# Fitting a nanobody to an Exophiala ABM domain

This site on an ABM domain-containing protein from Exophiala poses a problem of mixed chemistry. Its strands offer nonpolar and aromatic side chains, while the helices and loop around them carry charges of both signs. A binder has to cover the greasy surface while compensating any polar group it takes away from water. None of these binders has been made or assayed, so structures and binding effects alike are predictions.

Target sequence: MPIPVLVTVYPESDKVSRVEELVKWVTEEVRKNEPAVSDYRSYEGRGDEPEHTVFMIFFHIENEEELHKRKSLPHHQHIAKVTDEEQLMRRPLKYVVLNGLTQWSR

Starting nanobody: QVQLQESGGGLVQAGGSLRLSCAASGSTISDNTVGWYRQAPGKEREFVAAINANGRTYYADSVKGRFTISRDNAKNTVYLQMNSLKPEDTAVYYCAVEPNTNNYRTYWGQGTQVTVSS

The predicted pose of the binder on its target:
């Protein structure tokens, strides 16, 4: 059964545009290079103040083994390197593995 | 299965210092990001500081310049040095091993009370 995952990204207040650019870039890399990932979508959570801005990335992945392999992939290594070198984050990323509850769509 | 035990909390006067320790057992945490959080009564738990496996540190704006996080991998322990303490720093402080792609659970300690009197 696919595993739902939520990732929260916490950019520094003066780095929001740069982090948005990287989120868009990695979205395309995941589409091309991670066939185990599905239902991928990302959102910018805007508050009244830039220091509260987050990005939230939601996806499904086939199983835990595929999730564990992701950090060794080149695009994830690249993002990790860039976020550290450019000091883009006000705190570490947060990962939450979810349990499905309810769902419908129009 | 990691267990975390905080220590070093207590009562201190404003302007004073405390050093919190977070000792891990059951598993090595040297490859994990470890964070400190705090919760004052009636408030949500808030991020204070974190240190990743590479040694990069992160601080909430409210504590930058006053608090220092560090790790000693040989002792499987993370520290929070808290200087220039203010009454608003009064809270229960929790350490946490943060989720990553290999482990999706946050492992929390039981907390240690820090009380800063005016």
């Amino acid at each position: 059964m696919p595993i739902p995952v939520l990732v929260t990204v916490y950019p520094e207040s003066d780095k929001v545009s740069r982090v948005e650019e990287l989120v868009k870039w990695v979205t395309e890399e995941v589409r091309k290079n991670e066939p185990a990932v599905s239902d991928y979508r990302s959102y910018e959570g805007r508050g009244d103040e830039p220091e509260h801005t987050v990005f939230m990335i939601f996806f499904h992945i086939e199983n835990e083994e595929e999730l564990h392999k992701r950090k060794s992939l080149p695009h994830h290594q690249h993002i990790a390197k860039v976020t550290d070198e450019e000091q883009l984050m006000r705190r570490p990323l947060k990962y939450v593995v979810l349990n499905g509850l309810t769902q419908w769509s129009r | 299965q990691v267990q975390l035990q905080e220590s070093g909390g207590g009562l201190v006067q404003a302007g004073g210092s405390l050093r919190l320790s977070c000792a891990a057992s059951g598993s090595t945490i040297s490859d994990n990001t470890v964070g400190w959080y705090r919760q004052a009564p009636g408030k949500e738990r808030e991020f204070v500081a974190a240190i990743n496996a590479n040694g990069r540190t992160y601080y909430a704006d409210s504590v930058k310049g006053r608090f220092t996080i560090s790790r000693d991998n040989a002792k499987n322990t993370v520290y929070l040095q808290m200087n220039s303490l203010k009454p608003e720093d009064t809270a229960v402080y929790y350490c946490a091993v943060e989720p990553n792609t290999n482990n999706y659970r946050t492992y929390w300690g039981q907390g240690t009370q820090v009380t800063v009197s005016s």

Numbering is sequential along each chain, without an antibody scheme. Every swap is in the binder, and target residues are marked as such.

At the start, T33 in CDR1, F47 in the framework, and A50 and Y58 in CDR2 gather around target P92. Framework Y37 hydrogen-bonds to target R91, R56 pairs with target D84, and CDR3 reaches from target Y95 on a strand to target H68 on a helix. Each candidate is built from and compared with the working design, the best so far.

## CDR3 and the cluster around target P92

The first candidate changes P to V at position 99, N to T at position 102 and Y to I at position 104. P99 rests on target Y95, N102 on target H68, and Y104 on target E64, L67 and V97. It ranks about the same and is not kept. V99 and T102 contribute little contact, but I104 meets target L67 and Y95, and new backbone hydrogen bonds from N100 and T101 to target H68 may compensate.

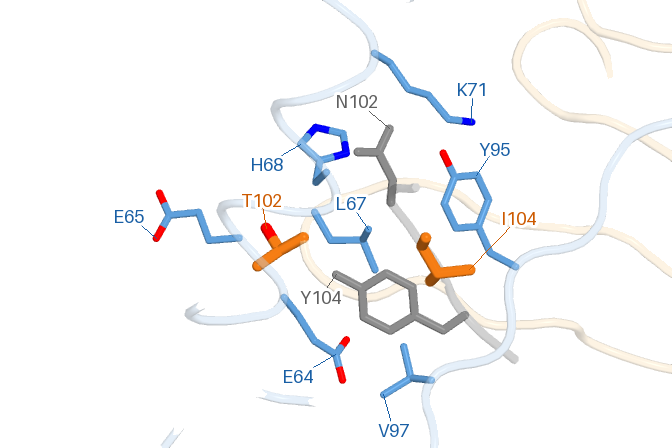
The swaps to I104 and T102 near target L67, H68 and Y95, with old side chains gray, new ones orange and target residues blue. In every panel, a dashed line is a polar contact in that particular model; only those that persist from model to model count as bonds in the text.

Next come T to I at position 33, A to N at position 50 and T to S at position 101. T33 and A50 touch target P92, and T101 touches target Y95. Predicted binding is far weaker. No reliable complex emerges; one possibility is that asparagine is too large and polar for alanine's place against the proline.

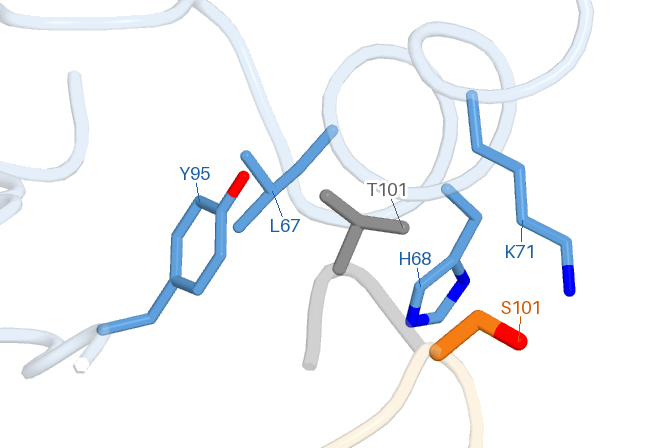
The swap to S101, overlaid on the earlier pose, near target H68, K71 and Y95.

T to I at position 33 returns, with N to D at position 102 and N to P at position 103. T33 lies against target P92 and N102 against target H68, while N103 has no stable partner. This candidate ranks better and becomes the working design. I33 stays on target P92, D102 hydrogen-bonds to target H68, and P103 settles on target Y95. Hydrogen bonds also appear from N52 and N54 to target D84, and from N100 to target K71. Proline may stiffen CDR3 while adding nonpolar contact, though no swap can be credited alone.

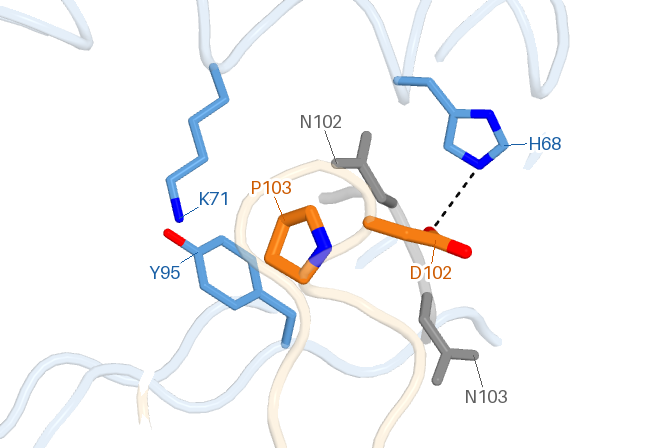
The swaps to D102 and P103, with target H68, K71 and Y95.

## The target's strand and helical K71

N52 now hydrogen-bonds to target D84, and E98 in CDR3 only grazes target L93. With N to A at position 52 and E to Q at position 98, predicted binding is stronger, and both swaps carry forward. A52 gives up its contact, but Q98 bonds to the backbone of target L93 and lies against target Y95. An amide can donate a hydrogen bond where a carboxylate cannot, which may outweigh the loss.

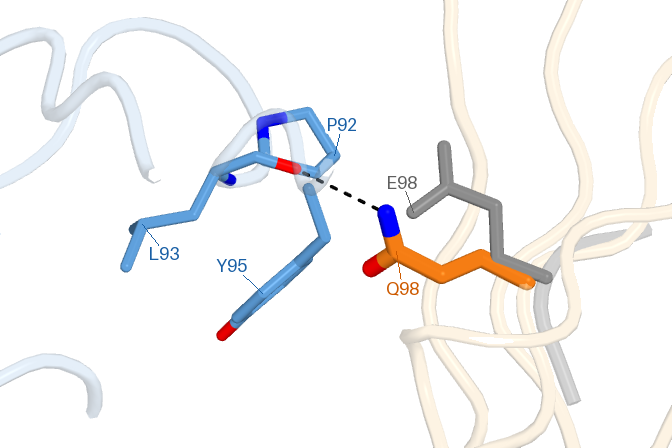
The swap to Q98 beside target P92, L93 and Y95.

Another candidate combines N to D at position 32, A to G at position 53 and N to D at position 100. Only N100 has a steady contact, through its backbone to target K71. The result ranks better and takes over as the working design. D100 keeps that bond and adds a salt bridge to the same lysine. Charge pairing is a plausible reason, although D32 and G53, still without partners, could act indirectly.

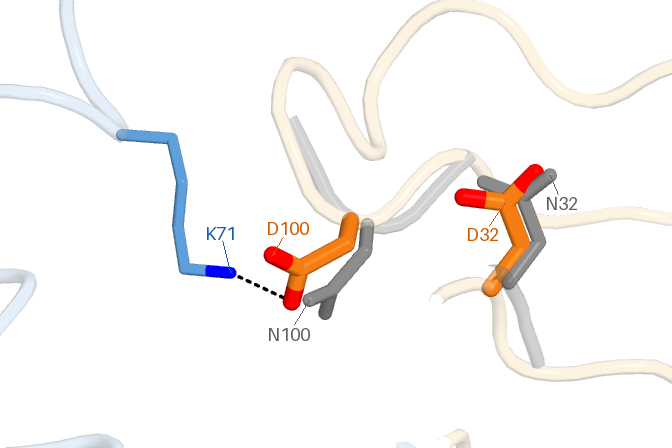
The swaps to D100 and D32, with target K71.

## The target's loop and the helix bearing H68

Y to F at position 58 alters the ring lying on target R91 and P92, while D to N at position 100 removes the salt bridge to target K71. Predicted binding is essentially unchanged, so the working design stays. F58 packs as tyrosine does, and N100 hydrogen-bonds to the lysine. Apparently neither the hydroxyl nor the charge is essential.

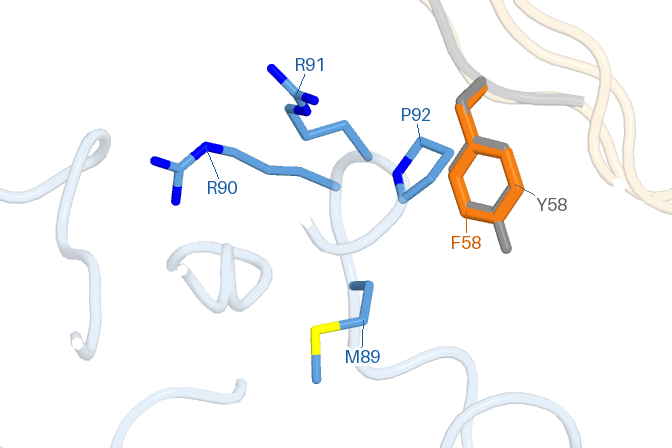
The swap to F58 against target M89, R90, R91 and P92.

The next swaps are Y to T at position 58, T to Y at position 101 and R to K at position 105. Y58 covers target R91 and P92, T101 brushes target H68 and K71, and R105 hydrogen-bonds to target H68. The candidate ranks far worse. It cannot be placed with confidence, so blaming the lost ring is only a guess.

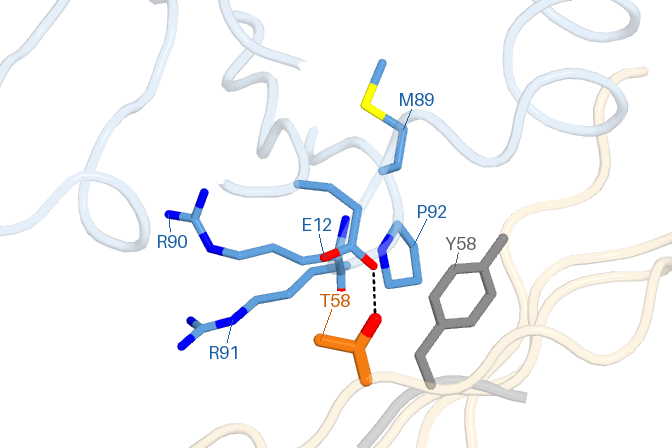
The swap to T58, with target E12, R91 and P92.

Y to L at position 58 is tried with Y to R at position 104 and R to G at position 105. Y58 sits on the target loop and R105 on target H68; Y104 contacts target V5, L67, R70 and Y95. Predicted binding is much weaker. There is no dependable pose, but arginine seems a poor match for a largely nonpolar patch beside target R70.

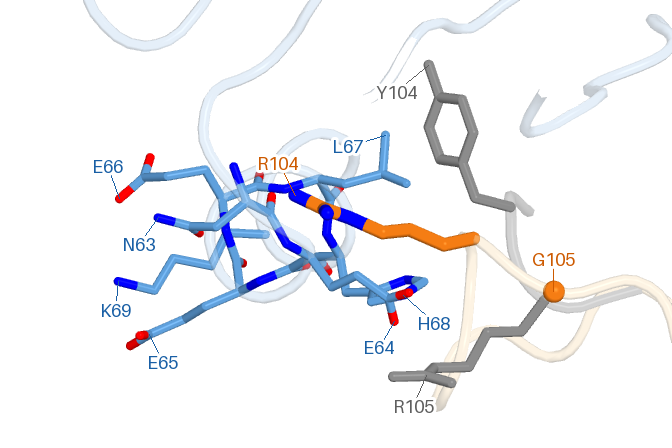
The swaps to R104 and G105, overlaid on the earlier pose, near target E64, L67 and H68.

N to P at position 54 and R to M at position 105 replace hydrogen-bonding partners of target D84 and H68, respectively. This pair ranks far worse. Neither new residue holds a contact, and the bonds from D100 to target K71 and D102 to target H68 disappear too, suggesting that CDR3 loosens more widely.

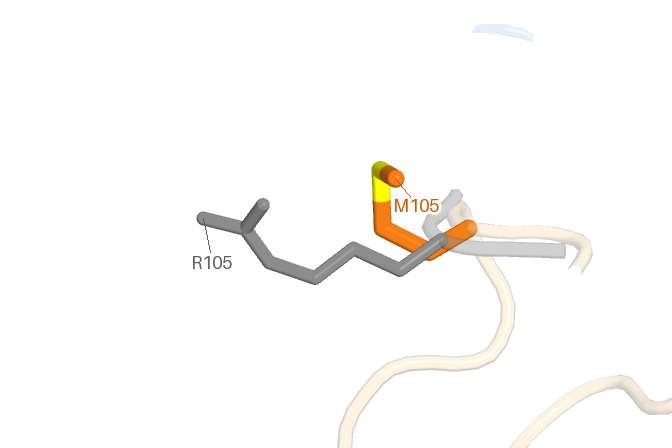
The swap to M105, with the old binder overlaid on the new pose and no target residue near enough to draw.

Tyrosines enter through A to Y at position 50, N to Y at position 54 and P to Y at position 103. A50 touches target P92, N54 bonds to target D84, and P103 rests on target K71 and Y95. Far weaker predicted binding follows. No convincing arrangement is found; crowding is a reasonable suspicion, particularly at the small A50.

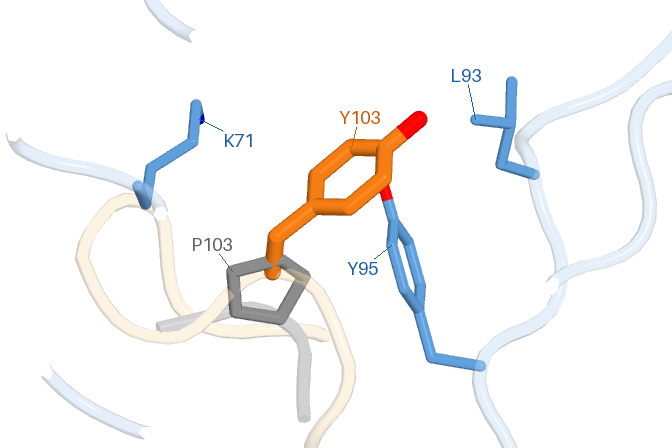
The swap to Y103, overlaid on the earlier pose, with target K71, L93 and Y95.

D to Q at position 100 and R to Q at position 105 neutralize the partners of target K71 and H68. The candidate ranks worse. Q100 hardly reaches the lysine, Q105 touches the histidine without a hydrogen bond, and Y104 stops packing against target R70. Glutamine probably cannot reproduce the geometry of the original polar contacts.

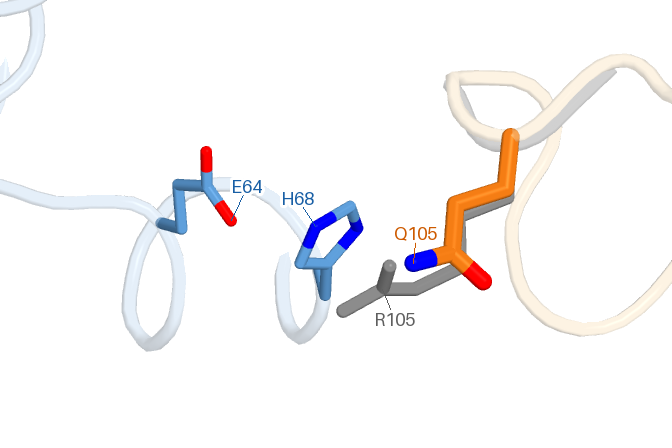
The swap to Q105 near target E64 and H68.

P103 and Y104 together cover target Y95, with Y104 extending to target V5, L67 and R70. After P to T at position 103 and Y to N at position 104, predicted binding is far weaker. T103 moves to target H68, N104 meets target Y95 and V96, and Q98 and D102 lose their hydrogen bonds. A less rigid, less hydrophobic loop may seat differently.

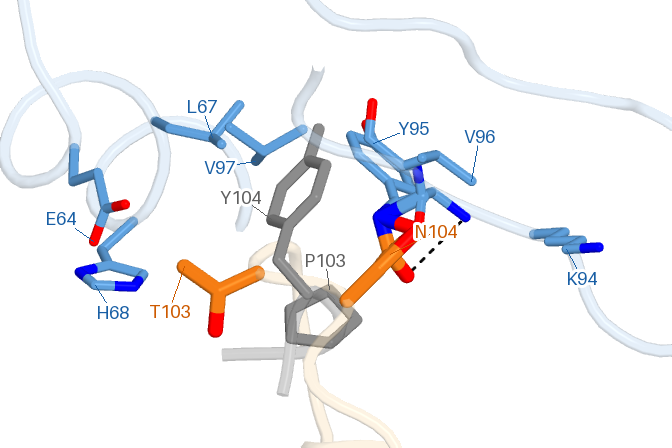
The swaps to T103 and N104 near target H68, Y95 and V96, with the old binder overlaid on the new pose.

## CDR2 and CDR3 across the site

Y to R at position 58, D to E at position 100 and Y to S at position 104 change the residues facing target P92, K71 and L67, respectively. This combination ranks far worse. Without a trustworthy pose the cause is uncertain, though removing both aromatic rings plausibly costs packing in both loops.

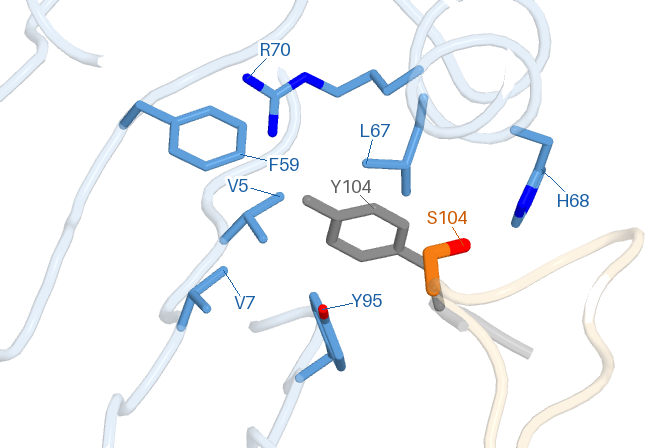
The swap to S104, overlaid on the earlier pose, among target V5, L67, R70 and Y95.

Y to R at position 58 also appears with N to A at position 54 and R to L at position 105. Y58 lies on the target loop, while N54 and R105 hydrogen-bond to target D84 and H68. Predicted binding is weaker. R58 finds a salt bridge to target E12 and a bond to the backbone of target M89, but A54 and L105 cannot keep the old hydrogen bonds. The gains apparently fall short of the losses.

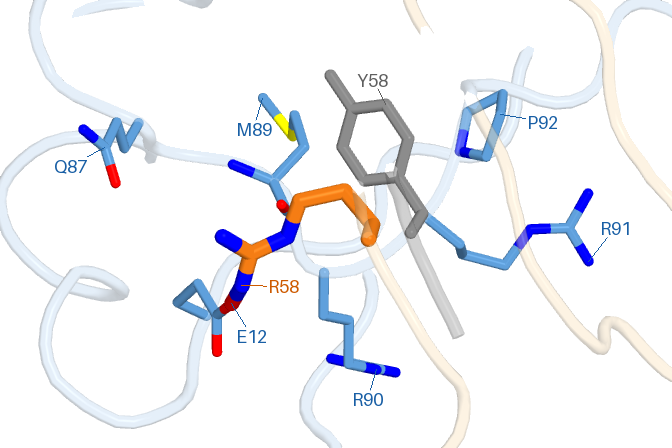
The swap to R58, with target E12, M89 and R90.

Then come Y to F at position 58, Q to R at position 98 and P to Y at position 103. Y58 covers target R91 and P92, Q98 engages target L93 and Y95, and P103 touches target K71 and Y95. The ranking hardly moves, and the working design stands. F58 and R98 preserve the old contacts, while Y103 also reaches target L67 and Y104 trades target V5 for E64. Gains and losses seem to balance, so proline is not the only workable residue at 103.

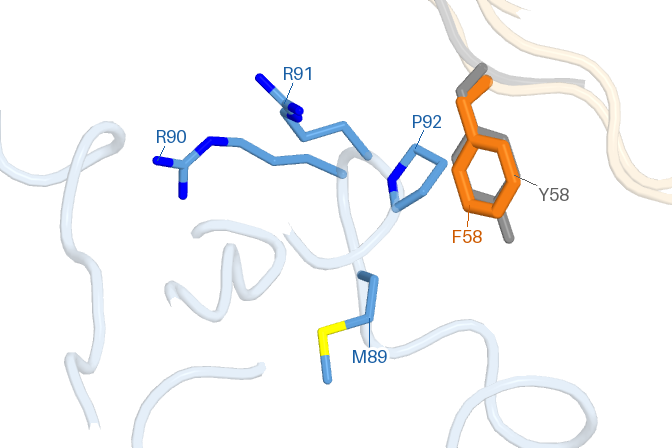
The swap to F58 beside target M89, R91 and P92.

R56 forms a salt bridge with target D84 and bonds to its backbone, and D102 bonds to target H68. R to N at position 56 with D to E at position 102 gives much weaker predicted binding. N56 merely touches target D84, E102 has no lasting contact, and N54 and Q98 lose their hydrogen bonds. Binder D61 also approaches the like-charged target E12. Both reach and charge probably matter.

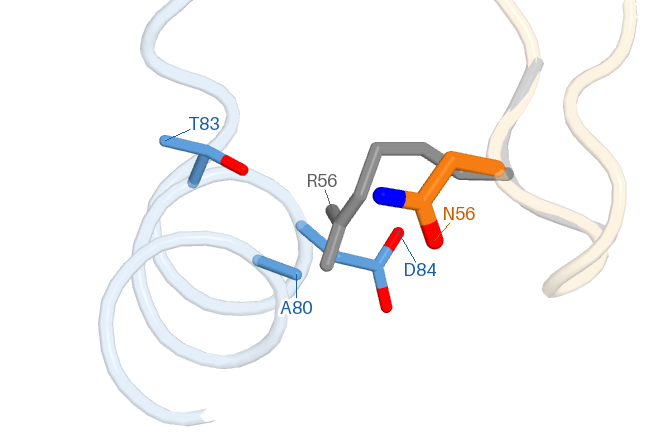
The swap to N56 near target A80, T83 and D84, with the old binder overlaid on the new pose.

Within CDR3, D to L at position 100, D to L at position 102 and P to S at position 103 replace partners of target K71, H68 and Y95. The candidate ranks far worse. The pose shifts: the L100 backbone bonds to target H68, L102 meets target E64, and S103 makes only glancing contact. Even N54 and R56 lose hydrogen bonds to target D84, suggesting that this stretch helps position the whole nanobody.

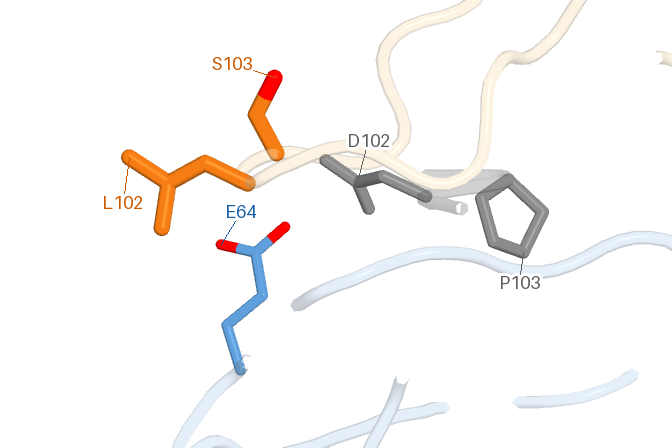
The swaps to L102 and S103 near target E64, with the old binder overlaid on the new pose.

R to E at position 56, Y to R at position 58 and D to N at position 100 alter the contacts with target D84, P92 and K71, respectively. Predicted binding is far weaker. No pose is secure, but repulsion between E56 and target D84 is a likely contributor, and N100 is tolerated in an earlier candidate.

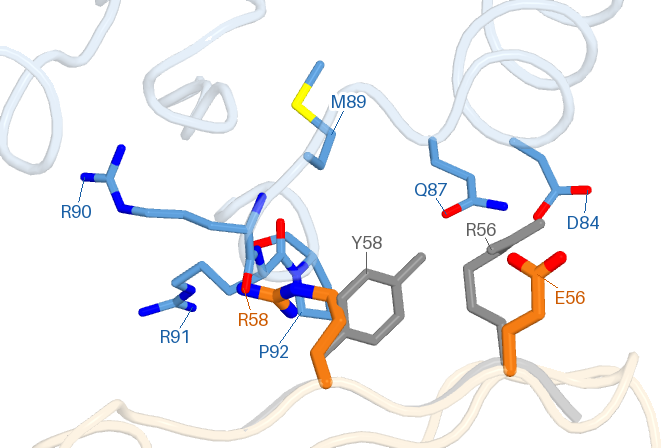
The swaps to E56 and R58, overlaid on the earlier pose, near target D84, R91 and P92.

## What the site asks of a binder

The best design is the fifth candidate, which ranks far better than the start and has a confidently predicted interface. It carries D32, I33, A52, G53, Q98, D100, D102 and P103.

Final sequence: QVQLQESGGGLVQAGGSLRLSCAASGSTISDDIVGWYRQAPGKEREFVAAIAGNGRTYYADSVKGRFTISRDNAKNTVYLQMNSLKPEDTAVYYCAVQPDTDPYRTYWGQGTQVTVSS

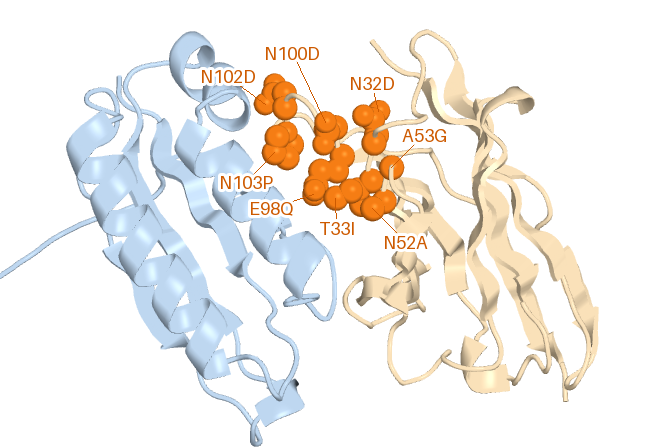
The final complex, with the target pale blue, the binder pale orange and side chains that differ from the start as orange spheres.

Around target R91 and P92, the predictions favor a nonpolar cradle of I33, F47, a small A50, and tyrosine or phenylalanine at 58. Beside it, they favor a hydrogen-bond donor at 54 and arginine at 56 to meet target D84.

In CDR3, they favor a donor at 98, glutamine or arginine, for the backbone of target L93, and aspartate or asparagine at 100 for target K71. D102 and R105 share target H68. A proline or tyrosine ring at 103 covers target Y95, and Y104 fills the patch around target L67, where isoleucine is tolerated in an early background.

The predictions disfavor bulk at 50, an acid at 56, small polar or charged residues at 104, and removing the hydrogen-bonding partners of target D84 and H68. Since every candidate combines swaps, these preferences are inferences from the overall pattern, in which packing at both ends of the site is supported by polar groups of suitable reach.